Mutating a minibinder against RuvA

The binder covers a mostly helical patch near the C-terminus of RuvA, a Holliday junction branch migration subunit from the Parcubacteria group. Hydrophobic side chains lie there beside charged ones and a loop tyrosine.

Target sequence: MIAYLKGSVSNVTGETATVIVNGTIGFQVWLAEDDLLTIKKGAEVEIFCYHHQSERSQELYGFLSLAKKYFFKLLIDRVAGIGPKSALKIIGKSKLETLLEAIRAGDVGRLIAGGLGKKTAEKIIIGLQDKIGDAGGERNIKFISPIYQEALEALQNLGYKRIEAGTALERIDLTEKTLEAVIKEALRML

Starting binder: QNFFDALFGDLSDDEFERRLAGYDDPQDRRFIRNLFPPIKRVKRAKRAGEPGAAANLRLLYRAANA

Computed backbone of the complex, before any changes:
């Protein structure tokens, strides 16, 4: 199961990019619309992957951030009628933080204004509001927290690879901790 | 002189390894080993005038003392 790619972009379509790893192996990756607009042919990229397998198909879905990947998984796992391609469209329409704020607030109108259908927006609120609200107890959504994103950026600025930093942060309890404490704990693992 | 303060000073690699050997807890040793190279890198960046280097050094210092 492919969870991560680092390589150069050899081709970009309206829906996919081809990433060449070590100059020898090419992976076709489905990306959100906004991520496709930010990558360019010839660029080096790091992509977090969701490997979708069925009896009839294999598809590799890609994300430029762990937060987007885990939100994608939440959509598929918790929201009835949302599959991988629908989830990818949702993530590509708005900034992740805008989507999370609308969901926390139960604000169907903001989701619709962001380009989602009414039924889809209602399903998302129903499926996710309790999971990402102030009282949410789901540990699989810690990657969406502001402190996680601050720590990930800080560790990268200190010279750590993004995948190494993300892996360490996934193992840390972020509850009621300062950025400094989170960085200290991450450095104990790396 | 406190070891963590020395990390932010002019500690040689040999002196670093000697003082690190005084730590028994593997997680403490790993933390200190992972702290020293970024300190050196960010100090070089600060001397070169790179933006954000001073803030990164302060973050490392606060993390070391957290």
């Amino acid at each position: 199961m492919i969870a991560y790619l680092k390589g150069s972009v050899s081709n970009v379509t309206g829906e996919t990019a081809t990433v060449i790893v070590n100059g020898t192996i090419g992976f076709q990756v489905w990306l959100a619309e906004d991520d496709l607009l930010t990558i360019k042919k010839g660029a080096e990229v790091e992509i977090f992957c969701y490997h979708h397998q069925s009896e009839r198909s294999q598809e590799l879905y890609g994300f430029l951030s762990l937060a987007k990947k885990y939100f994608f998984k939440l959509l598929i796992d918790r929201v009835a009628g949302i599959g991988p391609k629908s989830a990818l469209k949702i993530i590509g329409k708005s900034k992740l933080e805008t989507l999370l704020e609308a969901i926390r607030a139960g604000d169907v109108g903001r989701l619709i204004a962001g380009g989602l259908g009414k039924k889809t927006a209602e399903k998302i609120i129903i499926g996710l509001q309790d999971k990402i609200g102030d009282a949410g107890g789901e540990r699989n959504i810690k990657f969406i927290s502001p402190i996680y994103q601050e720590a990930l950026e800080a560790l990268q600025n200190l010279g750590y690879k993004r995948i190494e930093a993300g892996t360490a942060l996934e193992r840390i309890d972020l509850t009621e901790k300062t950025l400094e404490a989170v960085i200290k704990e991450a450095l104990r693992m790396l | 002189q406190n070891f963590f303060d020395a990390l932010f000073g002019d500690l040689s690699d040999d002196e670093f390894e000697r003082r690190l050997a005084g730590y028994d807890d593997p997680q403490d040793r790993r933390f200190i080993r992972n702290l020293f190279p970024p300190i050196k890198r960010v100090k070089r960046a600060k001397r070169a005038g790179e933006p954000g280097a001073a803030a990164n050094l302060r973050l490392l210092y606060r993390a070391a003392n957290a």

The target's Leu158, Tyr160, Ile183 and Leu187 offer nonpolar surface, while Glu180, Lys184 and Arg188 supply charge. Residues numbered 66 or lower below belong to the binder, which faces the patch with its third and fourth helices. All structures and changes in binding here are computed rather than measured. Each candidate is compared with the baseline, the best design so far, and its mutations are kept only if it improves on it.

Problem. Binder Asp28 and Arg62 form salt bridges with target Arg188 and Glu180, respectively. How do histidine in place of Asp28 and glycine in place of Arg62 look for binding?

Solution. Poor; predicted binding deteriorates. The candidate cannot be placed reliably on the target. Losing the charge pairs is a plausible cause, and glycine may also loosen the fourth helix.

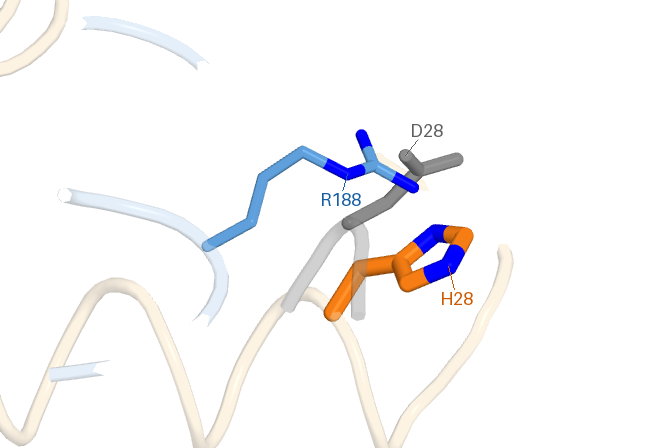
Histidine (orange) in place of Asp28 (gray), overlaid on the earlier pose, with target Arg188 in blue. The close-ups each come from a single predicted structure, whose polar contacts are dashed; the text counts only contacts that most of the models share.

Problem. The binder's terminal Ala66 rests against Glu180, and its backbone hydrogen-bonds to Lys184. Would arginine in place of Ala66 be preferred for engaging the target?

Solution. No, the baseline is predicted to bind better. No dependable pose emerges, so repulsion from Lys184 and Arg188 is only a conjecture.

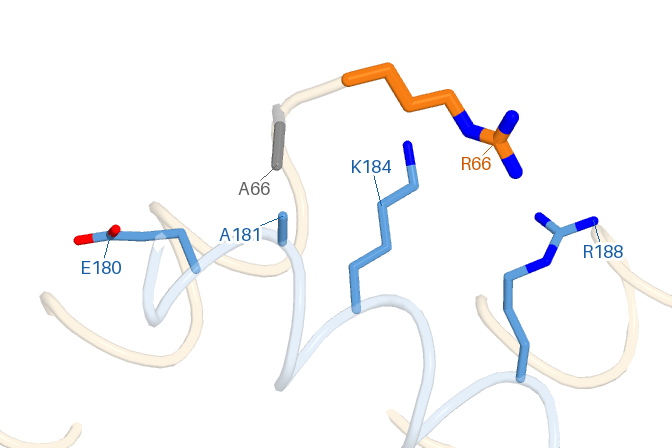
Arginine in place of Ala66, overlaid on the earlier pose, with target Glu180, Ala181, Lys184 and Arg188.

Problem. Take alanine in place of Leu20, methionine in place of Ile32 and alanine in place of Pro38. Only the proline has a steady target partner, Tyr160. Is the effect on affinity enhancing, neutral or detrimental?

Solution. Neutral, as modelled. Ala38 only grazes Tyr160, while binder Gln27 gains packing against Arg188, perhaps in compensation.

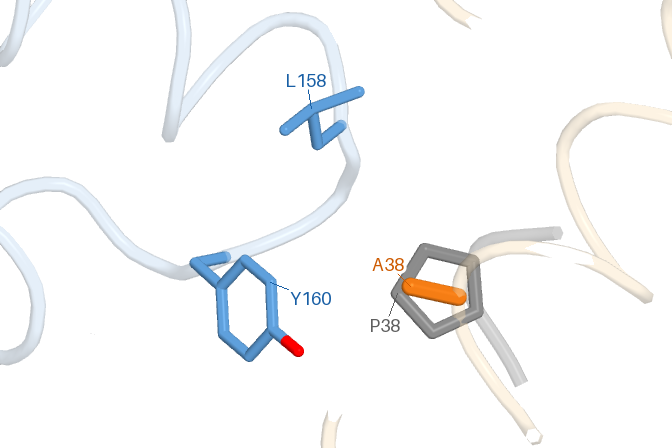
Alanine in place of Pro38, with target Leu158 and Tyr160.

Problem. Arg30, in the third helix, lies against Arg188 and Met189 and hydrogen-bonds to the latter's backbone. How does isoleucine in place of Arg30 look?

Solution. Unremarkable, with predicted binding about unchanged. The pose is too uncertain for contacts to explain why.

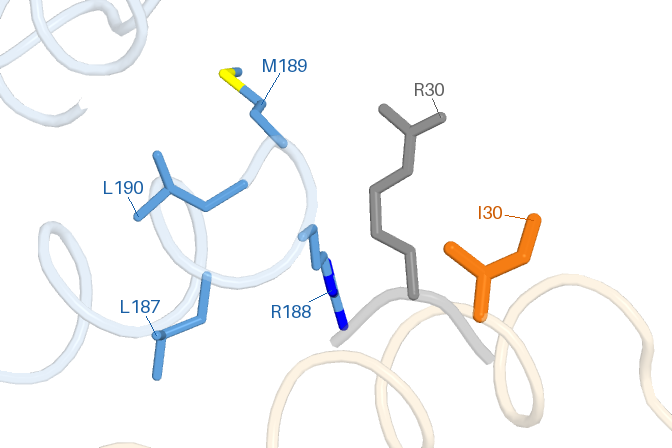
Isoleucine in place of Arg30, with target Leu187, Arg188, Met189 and Leu190.

Problem. Isoleucine in place of Arg30 returns, with lysine in place of Asp25, a loop residue without a steady partner, and valine in place of Ala66, beside Glu180 and Lys184. Would this candidate be preferred?

Solution. Yes, it is predicted to bind better and becomes the baseline. Val66 keeps the backbone hydrogen bond and nestles against Glu180, Ala181 and Lys184. Ile30 meets Arg188, and Lys25 stays free. Binder Asn56 reaches Leu158, while Gln27 loses its hydrogen bond to Arg188 and Pro38 leaves Tyr160. Valine's added nonpolar surface may help, but its contribution is not isolated.

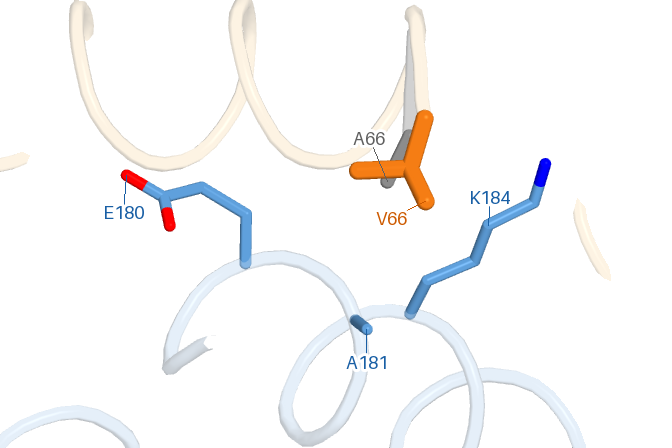
Valine in place of Ala66, with target Glu180, Ala181 and Lys184.

Problem. Ala63, in the fourth helix, touches Ile183 and Lys184. Classify valine in place of Ala63: enhancing, neutral or detrimental?

Solution. Enhancing for predicted affinity, so it is kept. Val63 holds those partners and adds Glu180. Binder Pro38 regains Tyr160, though Leu59 loses Leu179. The larger side chain probably fills space between Ile183 and the carbon stems of the charged residues.

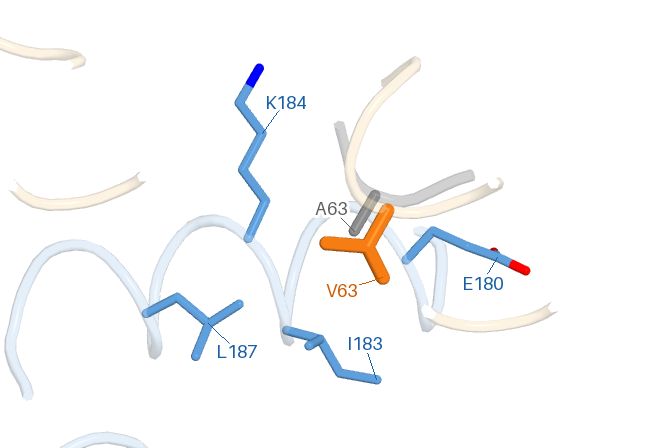
Valine in place of Ala63, with target Glu180, Ile183, Lys184 and Leu187.

Problem. In the third helix, Pro37 has no steady target contact and Pro38 leans on Tyr160. How do methionine in place of Pro37 and histidine in place of Pro38 look?

Solution. Promising: computed binding improves, and both carry forward. His38 packs against Leu158 and Tyr160 and hydrogen-bonds to the tyrosine, which loses its bond to the backbone of binder Asn34. Met37 finds no partner. A ring that both packs and bonds may suit this site, and removing prolines may also steady the helix.

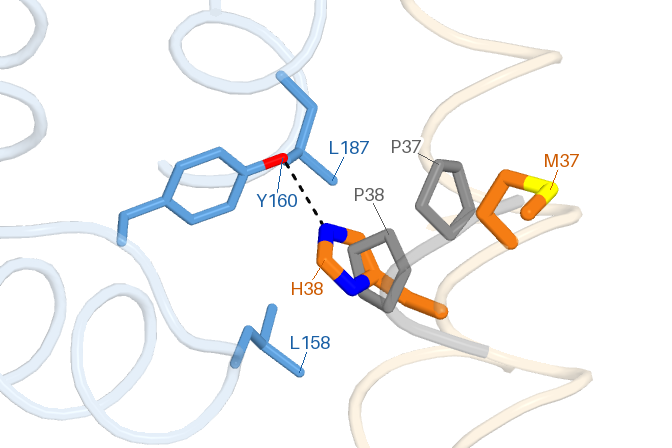
Histidine in place of Pro38 and methionine in place of Pro37, with target Leu158, Tyr160 and Leu187.

Problem. Arg62 lies along Glu180 and forms a salt bridge with it. Would lysine in place of Arg62 be preferred?

Solution. No; neither is predicted to bind better. Lys62 keeps the packing without the bridge, suggesting that a long, positive side chain suffices.

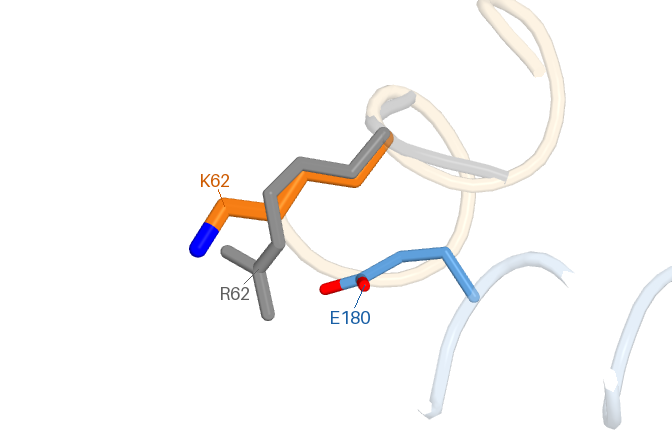
Lysine in place of Arg62, with target Glu180.

Problem. In the third helix, Gln27 now rests on Arg188, and Arg41 hydrogen-bonds to the backbone of Leu158. Are phenylalanine in place of Gln27 and isoleucine in place of Arg41 together enhancing, neutral or detrimental?

Solution. Strongly detrimental, by prediction. Phe27 still meets Arg188, but Ile41 has no lasting contact, and binder Asn34 stops packing against Leu187. Isoleucine's side chain cannot donate a hydrogen bond, a likely cost, though phenylalanine may share the blame.

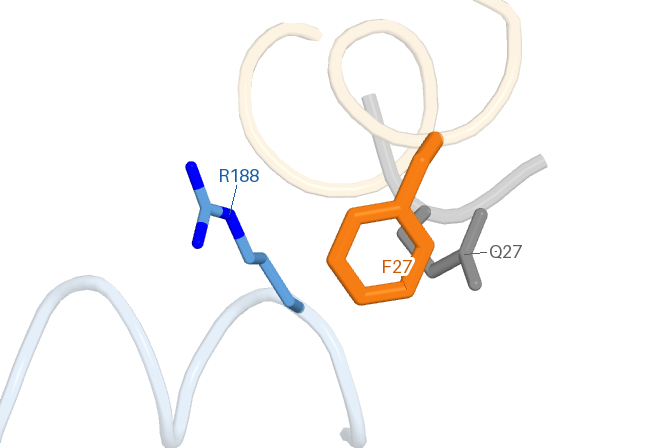
Phenylalanine in place of Gln27, with target Arg188.

Problem. Binder Phe31 sits among Lys184, Leu187 and Arg188, and Leu59 touches Ile183. How do methionine in place of Phe31 and threonine in place of Leu59 look?

Solution. Poor; modelled binding weakens. Met31 keeps the same neighbours, but Thr59 scarcely reaches Ile183. Arg62 loses its salt bridge and Val66 its packing against Lys184. Leu35 gains contact with Leu187, and Asn56 bonds to the backbone of Asn157, but these apparently fail to offset the reduced hydrophobic bulk.

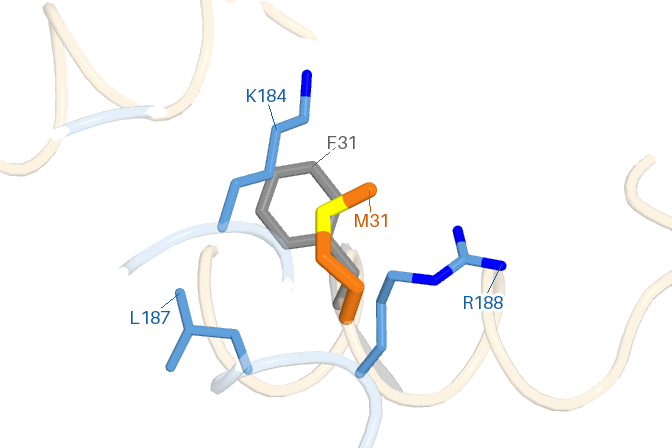
Methionine in place of Phe31, with target Lys184, Leu187 and Arg188.

Problem. Gln27 contacts Arg188, and Arg62 pairs with Glu180. Would tryptophan in place of Gln27 with asparagine in place of Arg62 be preferred?

Solution. No, the baseline is expected to bind far better. Trp27 makes no steady contact, Asn62 touches Glu180 without a salt bridge, and Leu59 leaves Ile183. Excess bulk at 27, lost charge at 62, or both could be responsible.

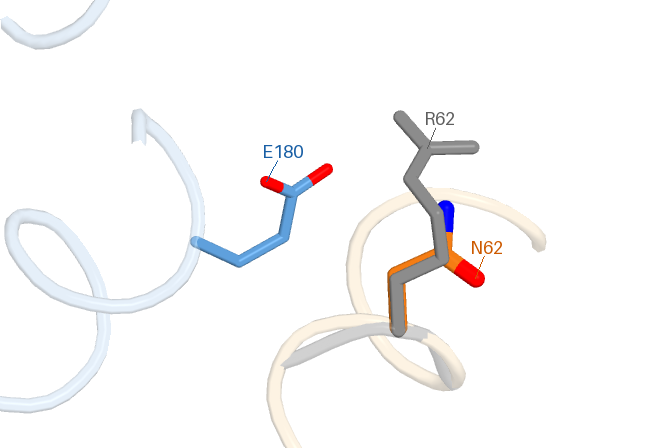
Asparagine in place of Arg62, with target Glu180.

Problem. Binder Asn34 touches Leu187 and hydrogen-bonds to its backbone, while Val66 covers Glu180, Ala181 and Lys184. Classify valine in place of Asn34 with asparagine in place of Val66: enhancing, neutral or detrimental?

Solution. Detrimental, with a large predicted loss and no trustworthy pose. The exchange plausibly removes a needed hydrogen-bond donor while putting a polar group where nonpolar packing serves better.

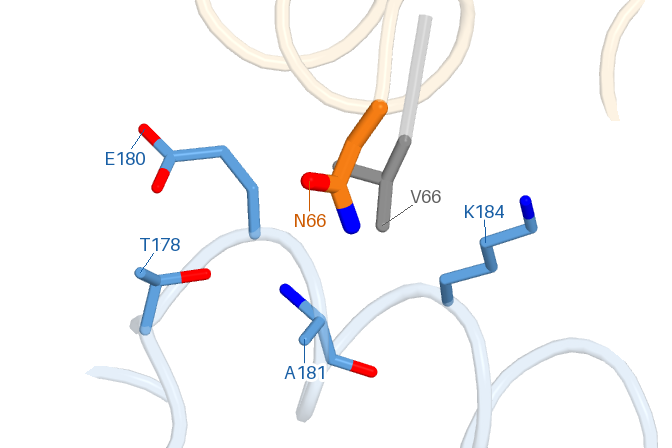
Asparagine in place of Val66, with target Thr178, Glu180, Ala181 and Lys184.

Problem. Lys25 has no steady partner, and Gln27 lies against Arg188. How do aspartate in place of Lys25 and glycine in place of Gln27 look?

Solution. Promising: predicted binding improves, and both join the baseline. Asp25 forms a salt bridge with Arg188, which Gly27 merely brushes. The starting design had Asp25 without that bridge, so glycine may provide the room or flexibility to form it.

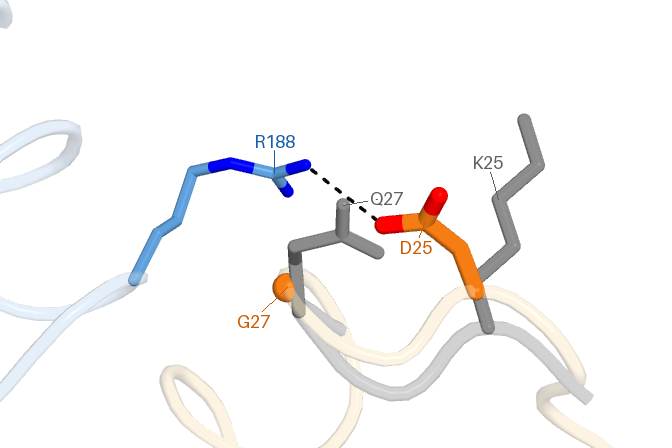
Glycine in place of Gln27 and aspartate in place of Lys25, with target Arg188.

Problem. Loop residues Gln1 and Asp24 lack steady target contacts. Would serine in place of Gln1 with threonine in place of Asp24 be preferred?

Solution. No; computed binding is about equal, probably because neither new residue engages the target. A baseline hydrogen bond between Asn34 and Tyr160 disappears without evident cost.

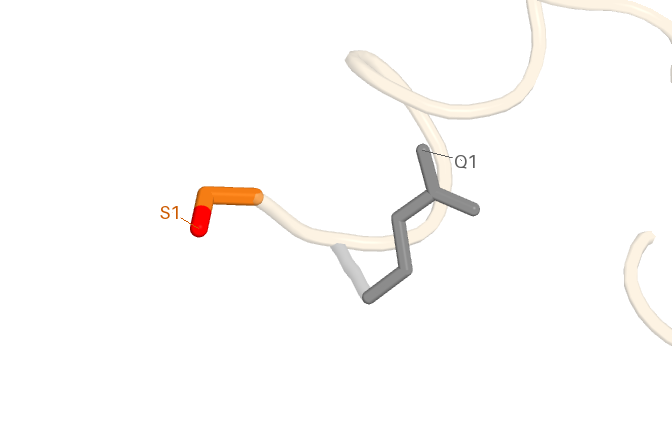
Serine in place of Gln1, with the earlier binder overlaid on the new pose and no target residue nearby.

Problem. Consider threonine in place of Ser12, in a loop, plus asparagine in place of Val42 and arginine in place of Lys43, in the third helix. None of the originals steadily touches the target. Is the effect enhancing, neutral or detrimental?

Solution. Neutral, by prediction. Asn42 skims Leu158, the other two remain unengaged, and Leu59 loses Ile183. These three positions seem peripheral.

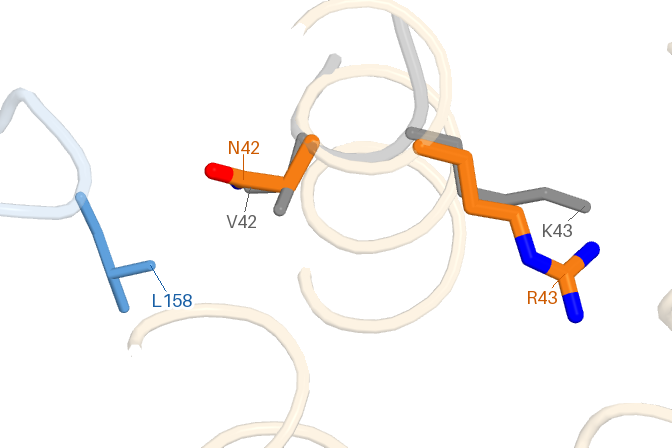
Asparagine in place of Val42 and arginine in place of Lys43, with target Leu158.

Problem. Gly9, in a loop, and Ala48, in the third helix, have no steady target partners. How do aspartate in place of Gly9 and lysine in place of Ala48 look?

Solution. Unremarkable, with expected binding essentially unchanged. Asn34 again loses its bond to Tyr160. Both new charges probably sit too far from the interface to matter.

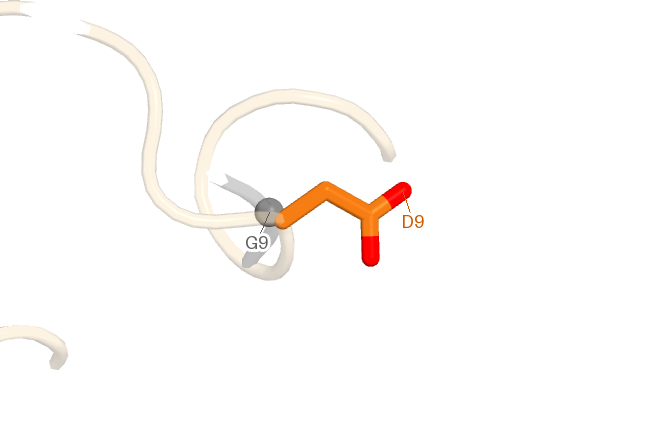
Aspartate in place of Gly9, with no target residue close enough to draw.

The best design overall carries Gly27, Ile30, Met37, His38, Val63 and Val66, with Asp25 restored. It is predicted to bind far better than the start, through a confidently modelled interface.

Final binder: QNFFDALFGDLSDDEFERRLAGYDDPGDRIFIRNLFMHIKRVKRAKRAGEPGAAANLRLLYRVANV

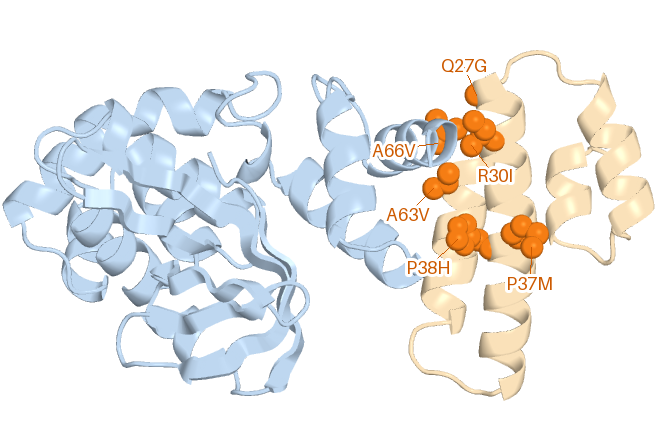
The final complex, with the target pale blue, the binder pale orange and side chains that differ from the start as orange spheres.

Around target Arg188, the predictions favor acidic binder residues at 25 and 28, glycine at 27, and hydrophobic packing from Ile30 and Phe31. Along the third helix, they favor donors to the target backbone, Asn34 for Leu187 and Arg41 for Leu158, with a hydrogen-bonding ring at 38 against Tyr160. At the fourth helix and terminus, they favor leucines at 59 and 60, valines at 63 and 66, and a long, positive residue at 62 facing Glu180.

The predictions disfavor arginine at 66. On evidence from paired mutations only, they also argue against aromatics at 27, short uncharged residues at 62, polar residues at 59 or 66, and giving up Asp28, Phe31, Asn34 or Arg41.